User: The target is a VOC family protein from Pseudomonadota: MILYTTLGSSDLARSKTFYDAVLTPLGATIVHDDDHAIGYRAGAGPSAGLMLMTPHNGAPASHGNGVMVALAADSPDQVDDIYDAAMATELATCEGEPGERDCVPGLYAAYFRDPDGNKLGALYFGPGPA

The starting antibody Fv, numbered sequentially along each chain, is: VH: QVQLVQSGAEVKKPGASVKVSCKAFGYTFTRQLIHWVRQAPGQGLEWVGWIFPAAGTTRYAQKFQGRVTMTRDTSISTAYMELSRLRSDDTAVYYCARMSISRSNGRVSWGQGTMVTVSS VL: DIQMTQSPSSVSASVGDRVTIACQASQYIEKYLNWYQQRPGKAPQLLIYAASRLQSGVPSRFSGSGSGTDFTLTINSLQPEDFATYYCQQRYSEPWTFGGGTKLEIK

Folding the sequences together gives this model.
Amino acid sequence: MILYTTLGSSDLARSKTFYDAVLTPLGATIVHDDDHAIGYRAGAGPSAGLMLMTPHNGAPASHGNGVMVALAADSPDQVDDIYDAAMATELATCEGEPGERDCVPGLYAAYFRDPDGNKLGALYFGPGPA
Amino acid sequence: QVQLVQSGAEVKKPGASVKVSCKAFGYTFTRQLIHWVRQAPGQGLEWVGWIFPAAGTTRYAQKFQGRVTMTRDTSISTAYMELSRLRSDDTAVYYCARMSISRSNGRVSWGQGTMVTVSS
Amino acid sequence: DIQMTQSPSSVSASVGDRVTIACQASQYIEKYLNWYQQRPGKAPQLLIYAASRLQSGVPSRFSGSGSGTDFTLTINSLQPEDFATYYCQQRYSEPWTFGGGTKLEIK
């Protein structure tokens, strides 16, 4: 359905530092890297990829209000790992520490912004509170 | 099960350096902070700093800036704390601990501690 | 730095007693307070995080309460294994300062 998602970057080296840390727990590898874009993919197939790109119009990158990229996690521990990795870069802004979310049974999630203000979530859907 | 195993006790003279190791088991070492905390005999606990093993980035308490160096070897899942120019008031048990950056979860695991004695 | 003051510094109690230990922060720390138990010769172990959240595997006789600057650890119906030293720690801002400890001794 989705081939990839692009997020704007004003500094690709800074974005690479951040996304290498965040996406390594997900097994992601770089599949594209040039002066204008860095692309990540987890797995071998045409699974959804994430691209960090400088804006084509040459203006500073901006983030969309109401846009969030949700990263799939396999466990609550992986959600915690992703959050800790993001915050340890000192390039992230916290939008919600890891925890259970009452609005969805079994949802364990964390939320943060990358260095350009793009919002991400790390989400695990489990059987719910035991 | 998470386990942190530290190196053995050390006896040092003032002015020397000490390097304490902390080997991690039971989780992905590169993905969690390792904190260092010390406890002087009969005293409370004092935070020294942390290292993020994936990137090797560190943060030290101001008191220890210039004397402490934290490193790691990711190939053997081991963190290190080196304290230089030792003084008698550096005599303490030094703990490593895995602690989440999040303040809203209970992911805290401690090593067994390493006694460092500084005496002339 | 945020200073953490524990009281009392020591307390004597019997098996089956209820004990309350206080911890006061020098500044507002919201709910970001941990409680640790340390037995003689052992590393500290987490009992409670975020002021009131019980760590997995910790008996329900332990409870924590408070927010802002004033916090308490309560131990109901003391058991022999509860005789130890207890520390609070703030997690609001670096450095992650600890209280001075409360030694719980058998009467």
């Amino acid at each position: 359905m989705i081939l990839y998602t692009t997020l704007g970057s004003s500094d690709l080296a800074r974005s690479k530092t951040f996304y290498d840390a965040v996406l390594t727990p997900l097994g992601a590898t770089i599949v594209h890297d040039d002066d204008h874009a860095i692309g990540y993919r987890a797995g071998a197939g045409p699974s959804a990829g994430l691209m960090l790109m400088t804006p084509h119009n040459g203006a500073p990158a901006s983030h969309g209000n109401g846009v969030m990229v949700a990263l799939a996690a396999d466990s609550p521990d992986q959600v915690d790992d992703i959050y800790d990795a993001a915050m340890a870069t000192e390039l992230a802004t916290c939008e919600g520490e890891p925890g259970e979310r009452d609005c969805v049974p079994g949802l364990y999630a964390a939320y943060f912004r990358d260095p350009d203000g793009n919002k991400l979530g790390a989400l695990y859907f489990g059987p719910g509170p035991a | 099960q998470v386990q942190l195993v530290q190196s053995g006790a050390e006896v040092k003279k003032p002015g020397a350096s000490v390097k304490v190791s902390c080997k991690a088991f039971g989780y992905t070492f590169t993905r969690q902070l390792i904190h260092w905390v010390r406890q002087a005999p009969g005293q409370g606990l004092e935070w020294v700093g942390w290292i993020f093993p994936a990137a090797g980035t560190t943060r030290y308490a101001q008191k220890f800036q210039g004397r402490v160096t934290m490193t790691r070897d990711t190939s053997i899942s081991t963190a290190y704390m080196e304290l230089s120019r030792l003084r008698s008031d550096d005599t303490a048990v030094y703990y490593c601990a895995r602690m989440s950056i999040s303040r809203s979860n209970g992911r805290v695991s401690w090593g067994q501690g390493t006694m460092v004695t500084v005496s002339s | 730095d945020i200073q953490m003051t524990q009281s009392p510094s020591s307390v004597s109690a019997s098996v089956g007693d209820r004990v309350t230990i206080a911890c006061q922060a020098s500044q507002y720390i919201e709910k970001y307070l941990n409680w640790y138990q340390q037995r003689p010769g052992k590393a500290p172990q987490l009992l409670i995080y975020a002021a009131s959240r019980l760590q997995s595997g910790v008996p329900s006789r332990f409870s924590g309460s408070g927010s802002g600057t004033d916090f308490t650890l309560t131990i109901n119906s003391l058991q022999p294994e509860d005789f130890a030293t207890y520390y609070c720690q703030q997690r609001y801002s670096e450095p992650w300062t600890f209280g001075g400890g409360t030694k719980l001794e058998i009467k």

All structures and binding effects here are computed predictions rather than experimental measurements.

What does heavy R59Y do?

Model: Heavy Arg59, in CDR-H2, forms a salt bridge with target Glu90. The replacement is predicted to weaken binding, so the start remains the running best. The new complex cannot be modelled reliably, but a neutral, rigid ring may suit this acidic spot less well than a flexible, positive side chain.

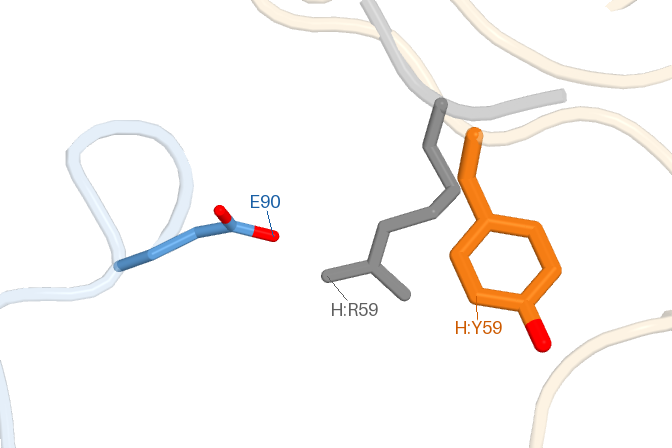
Heavy R59Y is laid onto the earlier pose by target Glu90, with the old side chain gray, the new one orange and the target blue. Dashes in these pictures mark polar contacts in a single prediction; the text counts only contacts that most of the models share.

User: What about heavy S102I?

Model: Heavy Ser102, in CDR-H3, rests against target Tyr83 and Pro98. This design ranks worse and is dropped. Its contacts are uncertain, though branched isoleucine may be too bulky for the space serine occupies.

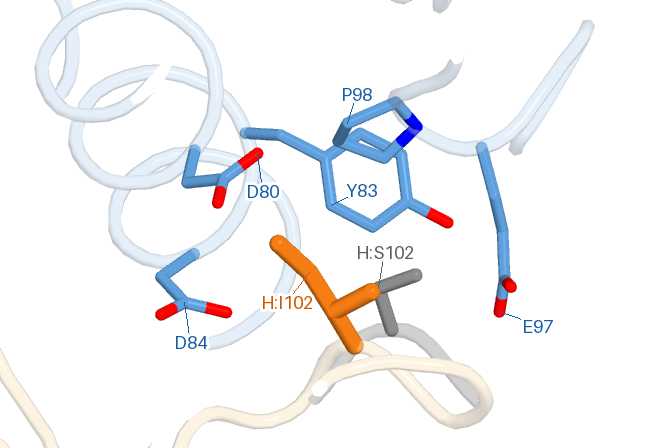
Heavy S102I is shown with target Asp80, Tyr83, Asp84, Glu97 and Pro98.

User: And heavy L33Y?

Model: Heavy Leu33, in CDR-H1, only grazes target Ala88. Predicted binding is about the same, so leucine stays. The tyrosine lies against target Asp84 and Ala88 and hydrogen-bonds to their backbones. Heavy Phe52 gains contact with target Asp84 while heavy Ile101 loses target Ala88, so gains and losses may cancel.

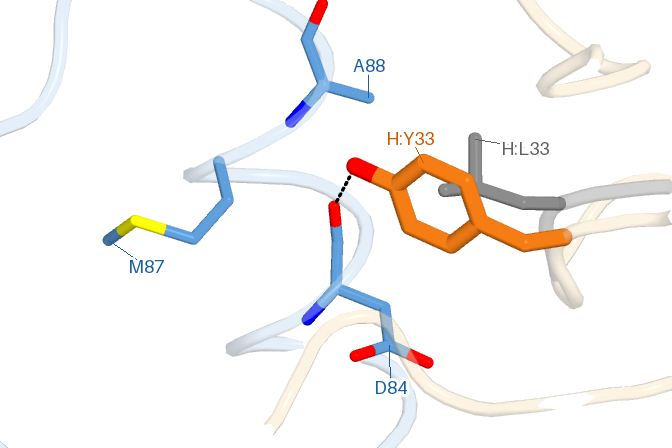
Heavy L33Y appears with target Asp84, Met87 and Ala88.

User: How does heavy W50N fare?

Model: Heavy Trp50, in CDR-H2, lightly brushes target Ala88 and Glu90. The design ranks level with the running best and is not kept. Asparagine makes no lasting contact. Elsewhere, heavy Phe52 shifts from target Ala85 to Glu90, heavy Arg31 reaches target Ala85, and heavy Asn105 meets target Asp80. These contacts may offset the loss of the heavy Arg59 salt bridge and the heavy Ser100 hydrogen bond, so neither bond appears indispensable.

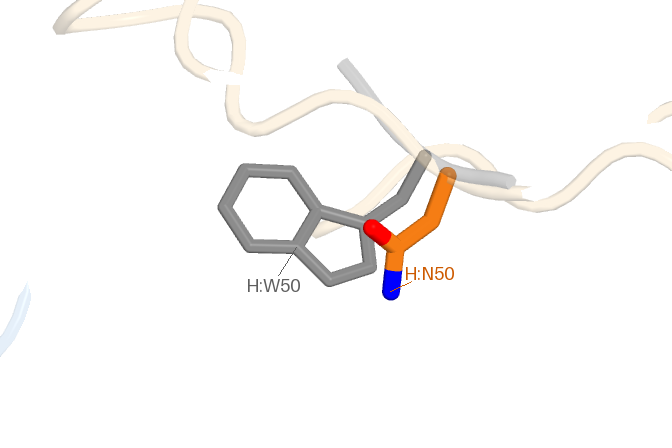
Heavy W50N is shown with the old binder laid onto the new pose.

User: What happens with heavy S100N?

Model: Heavy Ser100, in CDR-H3, hydrogen-bonds to target Asp84. Asparagine is expected to hurt, and serine stays. No dependable binding arrangement emerges. Since asparagine can also form hydrogen bonds, its extra size may be the problem.

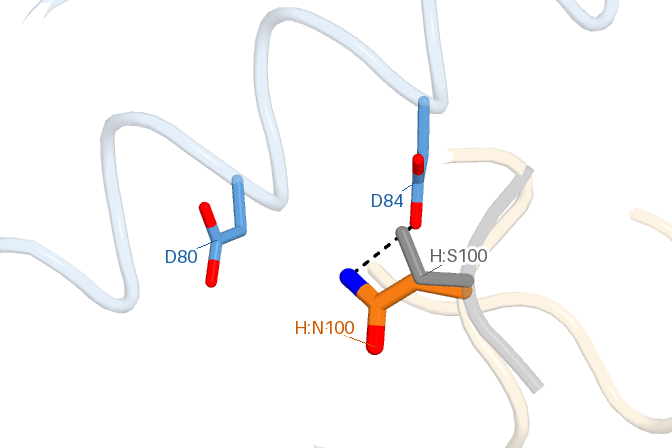
Heavy S100N is drawn beside target Asp80 and Asp84.

User: What if heavy L33W and S100H come together?

Model: Heavy Leu33 just reaches target Ala88, and heavy Ser100 bonds to target Asp84. The pair is predicted to bind more weakly and is set aside. The new contacts are unresolved. Crowding at heavy position 100 would fit the asparagine result, but the tryptophan could also contribute.

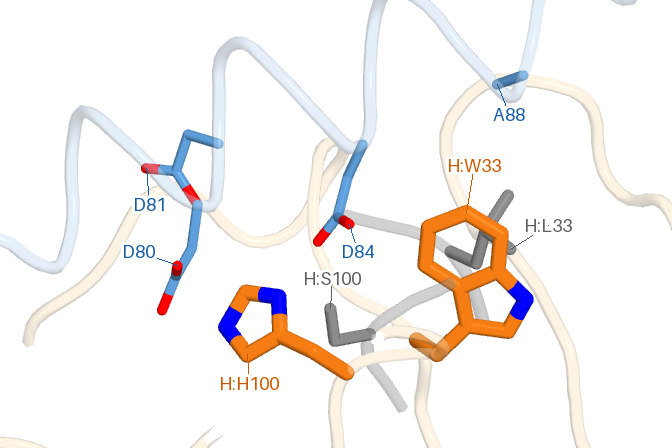
Heavy S100H and L33W appear with target Asp80, Asp81, Asp84 and Ala88.

User: And heavy R31K with R59E?

Model: Heavy Arg31, in CDR-H1, leans on target Pro25 and Asp81, while heavy Arg59 pairs with target Glu90. The design ranks worse, so both arginines remain. Its placement on the target is uncertain. Repulsion between the new glutamate and target Glu90 is plausible, although the lysine's effect cannot be separated out.

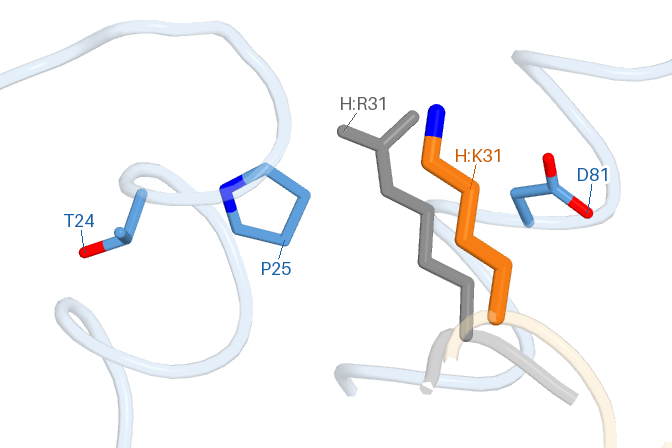
Heavy R31K is shown with target Thr24, Pro25 and Asp81.

User: What does heavy T57N do?

Model: Heavy Thr57, in CDR-H2, makes only marginal contact with target Ala88. The replacement is predicted to strengthen binding, and this design becomes the running best. Asparagine hydrogen-bonds to the backbone of target Ala88. Its amide extends farther than threonine's hydroxyl, which probably lets it reach a carbonyl near the end of the helix.

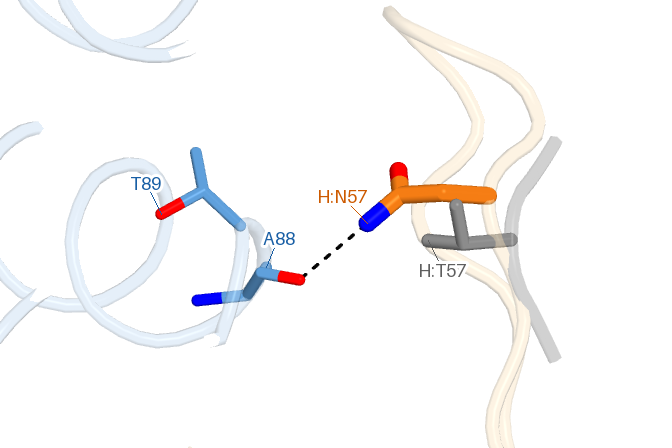
Heavy T57N is drawn beside target Ala88 and Thr89.

User: How about heavy S100Y with N105R?

Model: In the running best, heavy Ser100 and Asn105 hydrogen-bond to target Asp84 and Asp80, respectively. This design ranks far worse and is discarded. No trustworthy pose explains why. A larger residue at heavy position 100 is again a suspect, but either replacement could be responsible.

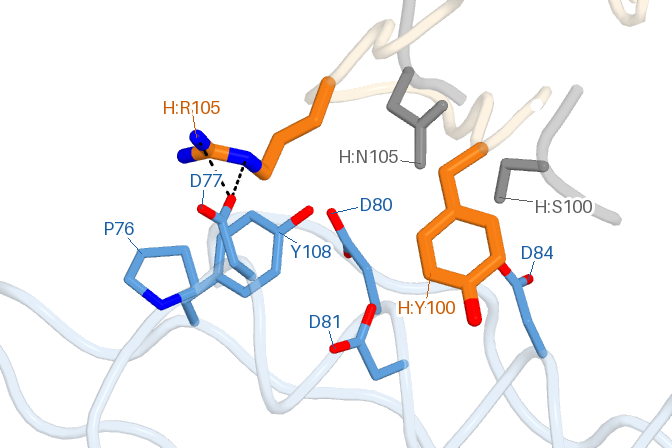
Heavy S100Y and N105R appear with target Pro76, Asp77, Asp80, Asp81, Asp84 and Tyr108.

User: And heavy N57E?

Model: Heavy Asn57 holds the hydrogen bond to the backbone of target Ala88. Glutamate is predicted to weaken binding greatly, so asparagine stays. The geometry is uncertain, but a carboxylate cannot donate a hydrogen bond to a carbonyl, and its charge may be unwelcome on this acidic surface.

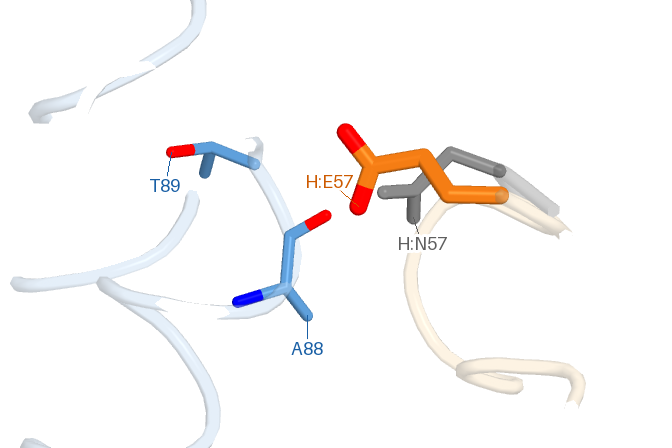
Heavy N57E is shown with target Ala88 and Thr89.

User: What do heavy I101S and R107N do together?

Model: Heavy Ile101 sits against target Asp84, Met87 and Ala88, with a backbone hydrogen bond to that aspartate. Heavy Arg107, also in CDR-H3, forms salt bridges with target Asp80 and Asp81. The pair is expected to hurt severely and is not kept. The complex has no reliable model, but removing both hydrophobic surface and positive charge is a likely cause, with each one's share unknown.

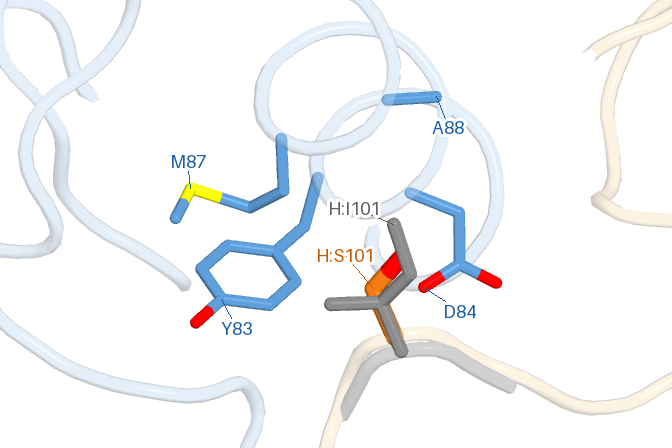
Heavy I101S is drawn with target Tyr83, Asp84, Met87 and Ala88.

User: What about heavy A54L with A55I?

Model: Neither of these CDR-H2 alanines touches the target consistently. The modelled interface improves, and both replacements join the running best. Heavy Leu54 meets target Ala21 and heavy Ile55 meets target Thr89, although packing is lost between heavy Trp50 and target Ala88, and between heavy Ile101 and target Asp84. The larger side chains probably cover surface that alanine cannot reach, but neither can be credited alone.

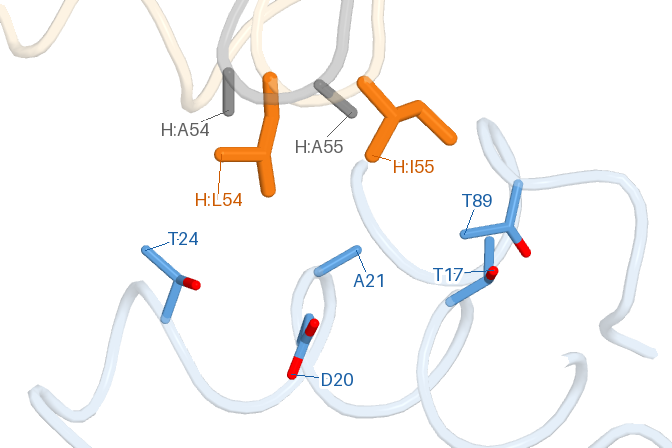
Heavy A54L and A55I appear with target Thr17, Asp20, Ala21, Thr24 and Thr89.

User: How does heavy I101L fare?

Model: Heavy Ile101 now touches target Met87 and Ala88 and retains its backbone hydrogen bond to target Asp84. The leucine design is predicted to bind more tightly and becomes the running best. Leucine keeps those contacts while its neighbours adjust. Heavy Leu33 meets target Asp84, heavy Trp50 regains target Ala88, and heavy Ser102 trades a backbone hydrogen bond to target Asp84 for a hydrogen bond to target Glu97. Heavy Arg107 stops resting on target Asp80. Moving the side chain's branch away from the backbone may let the loop settle better.

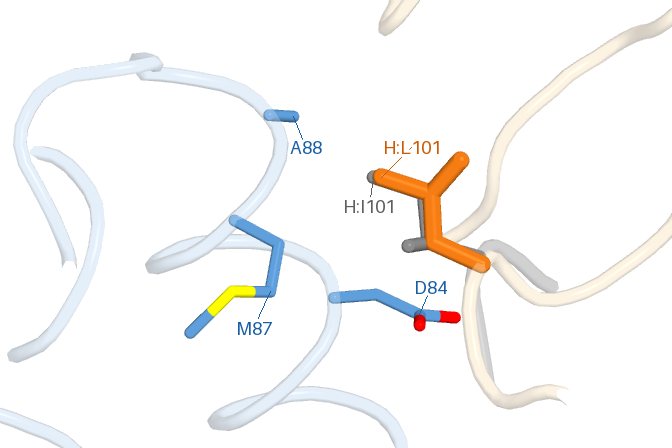
Heavy I101L is shown with target Asp84, Met87 and Ala88.

User: And heavy R107H?

Model: Heavy Arg107 now forms salt bridges with target Asp77 and Asp81. The modelled interface deteriorates, so arginine stays. Histidine hydrogen-bonds to target Asp80 instead. Being shorter and mostly uncharged, it probably serves this acidic cluster less well.

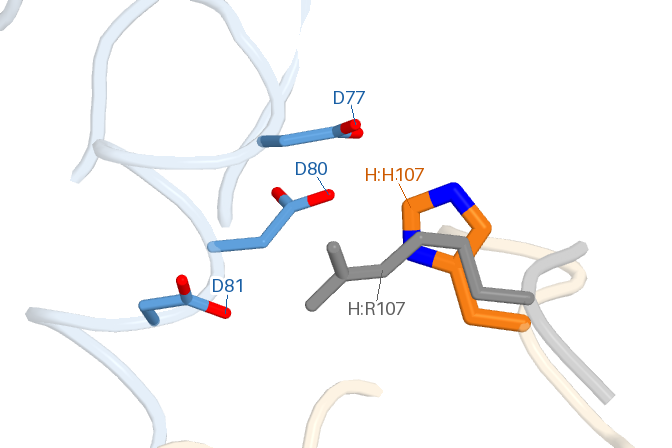
Heavy R107H is drawn beside target Asp77, Asp80 and Asp81.

User: What happens with heavy S104M?

Model: Heavy Ser104, in CDR-H3, only skims target Glu97 in the running best. Predicted binding is essentially unchanged, and serine is retained. Methionine lies against target Glu97 and makes a backbone hydrogen bond to it, while heavy Arg107 moves a salt bridge from target Asp77 to Asp84. The contacts do not explain why no gain follows.

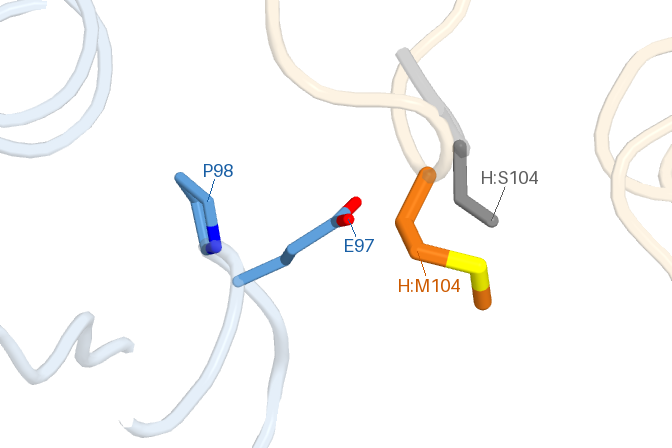
Heavy S104M appears with target Glu97 and Pro98.

User: Which design is best overall?

Model: The design carrying heavy A54L, A55I, T57N and I101L ranks far better than the start, and its interface is predicted with confidence. Its sequence is: VH: QVQLVQSGAEVKKPGASVKVSCKAFGYTFTRQLIHWVRQAPGQGLEWVGWIFPLIGNTRYAQKFQGRVTMTRDTSISTAYMELSRLRSDDTAVYYCARMSLSRSNGRVSWGQGTMVTVSS VL: DIQMTQSPSSVSASVGDRVTIACQASQYIEKYLNWYQQRPGKAPQLLIYAASRLQSGVPSRFSGSGSGTDFTLTINSLQPEDFATYYCQQRYSEPWTFGGGTKLEIK

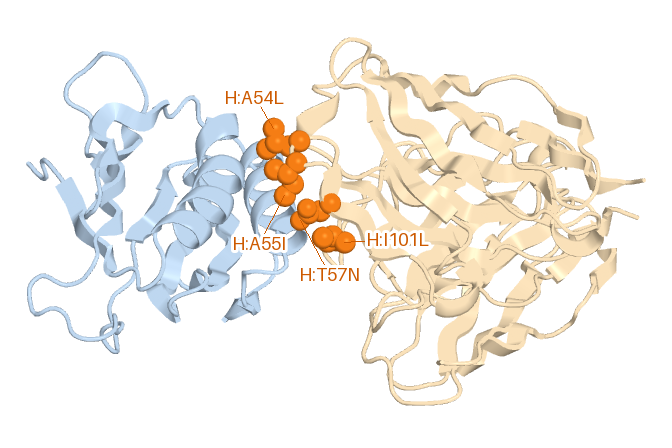
The whole final complex shows the target in pale blue and the binder in pale orange, with changed side chains as orange spheres.

User: What does this target want from a binder?

Model: The predictions favor heavy chain loops that follow the target helix from Asp77 to Thr89, matching its acidic stretch and then its less polar end. The light chain makes no steady contact in the final model.

Positive charge is favored at heavy Arg107, facing target Asp77 and Asp81, and at heavy Arg59, facing target Glu90. Heavy Arg103 pairs with target Glu97, though no design tests it. Leucine suits heavy position 101 against target Met87 and Ala88, and larger hydrophobic residues at heavy positions 54 and 55, judged as a pair, extend the interface to target Ala21 and Thr89. Heavy position 57 does best with asparagine, a neutral hydrogen-bond donor that reaches the target backbone.

The predictions also favor keeping small serines at heavy positions 100 and 102, and avoiding glutamate at heavy position 57 and probably 59. Extra contacts alone, as at heavy positions 33 and 104, do not ensure tighter predicted binding.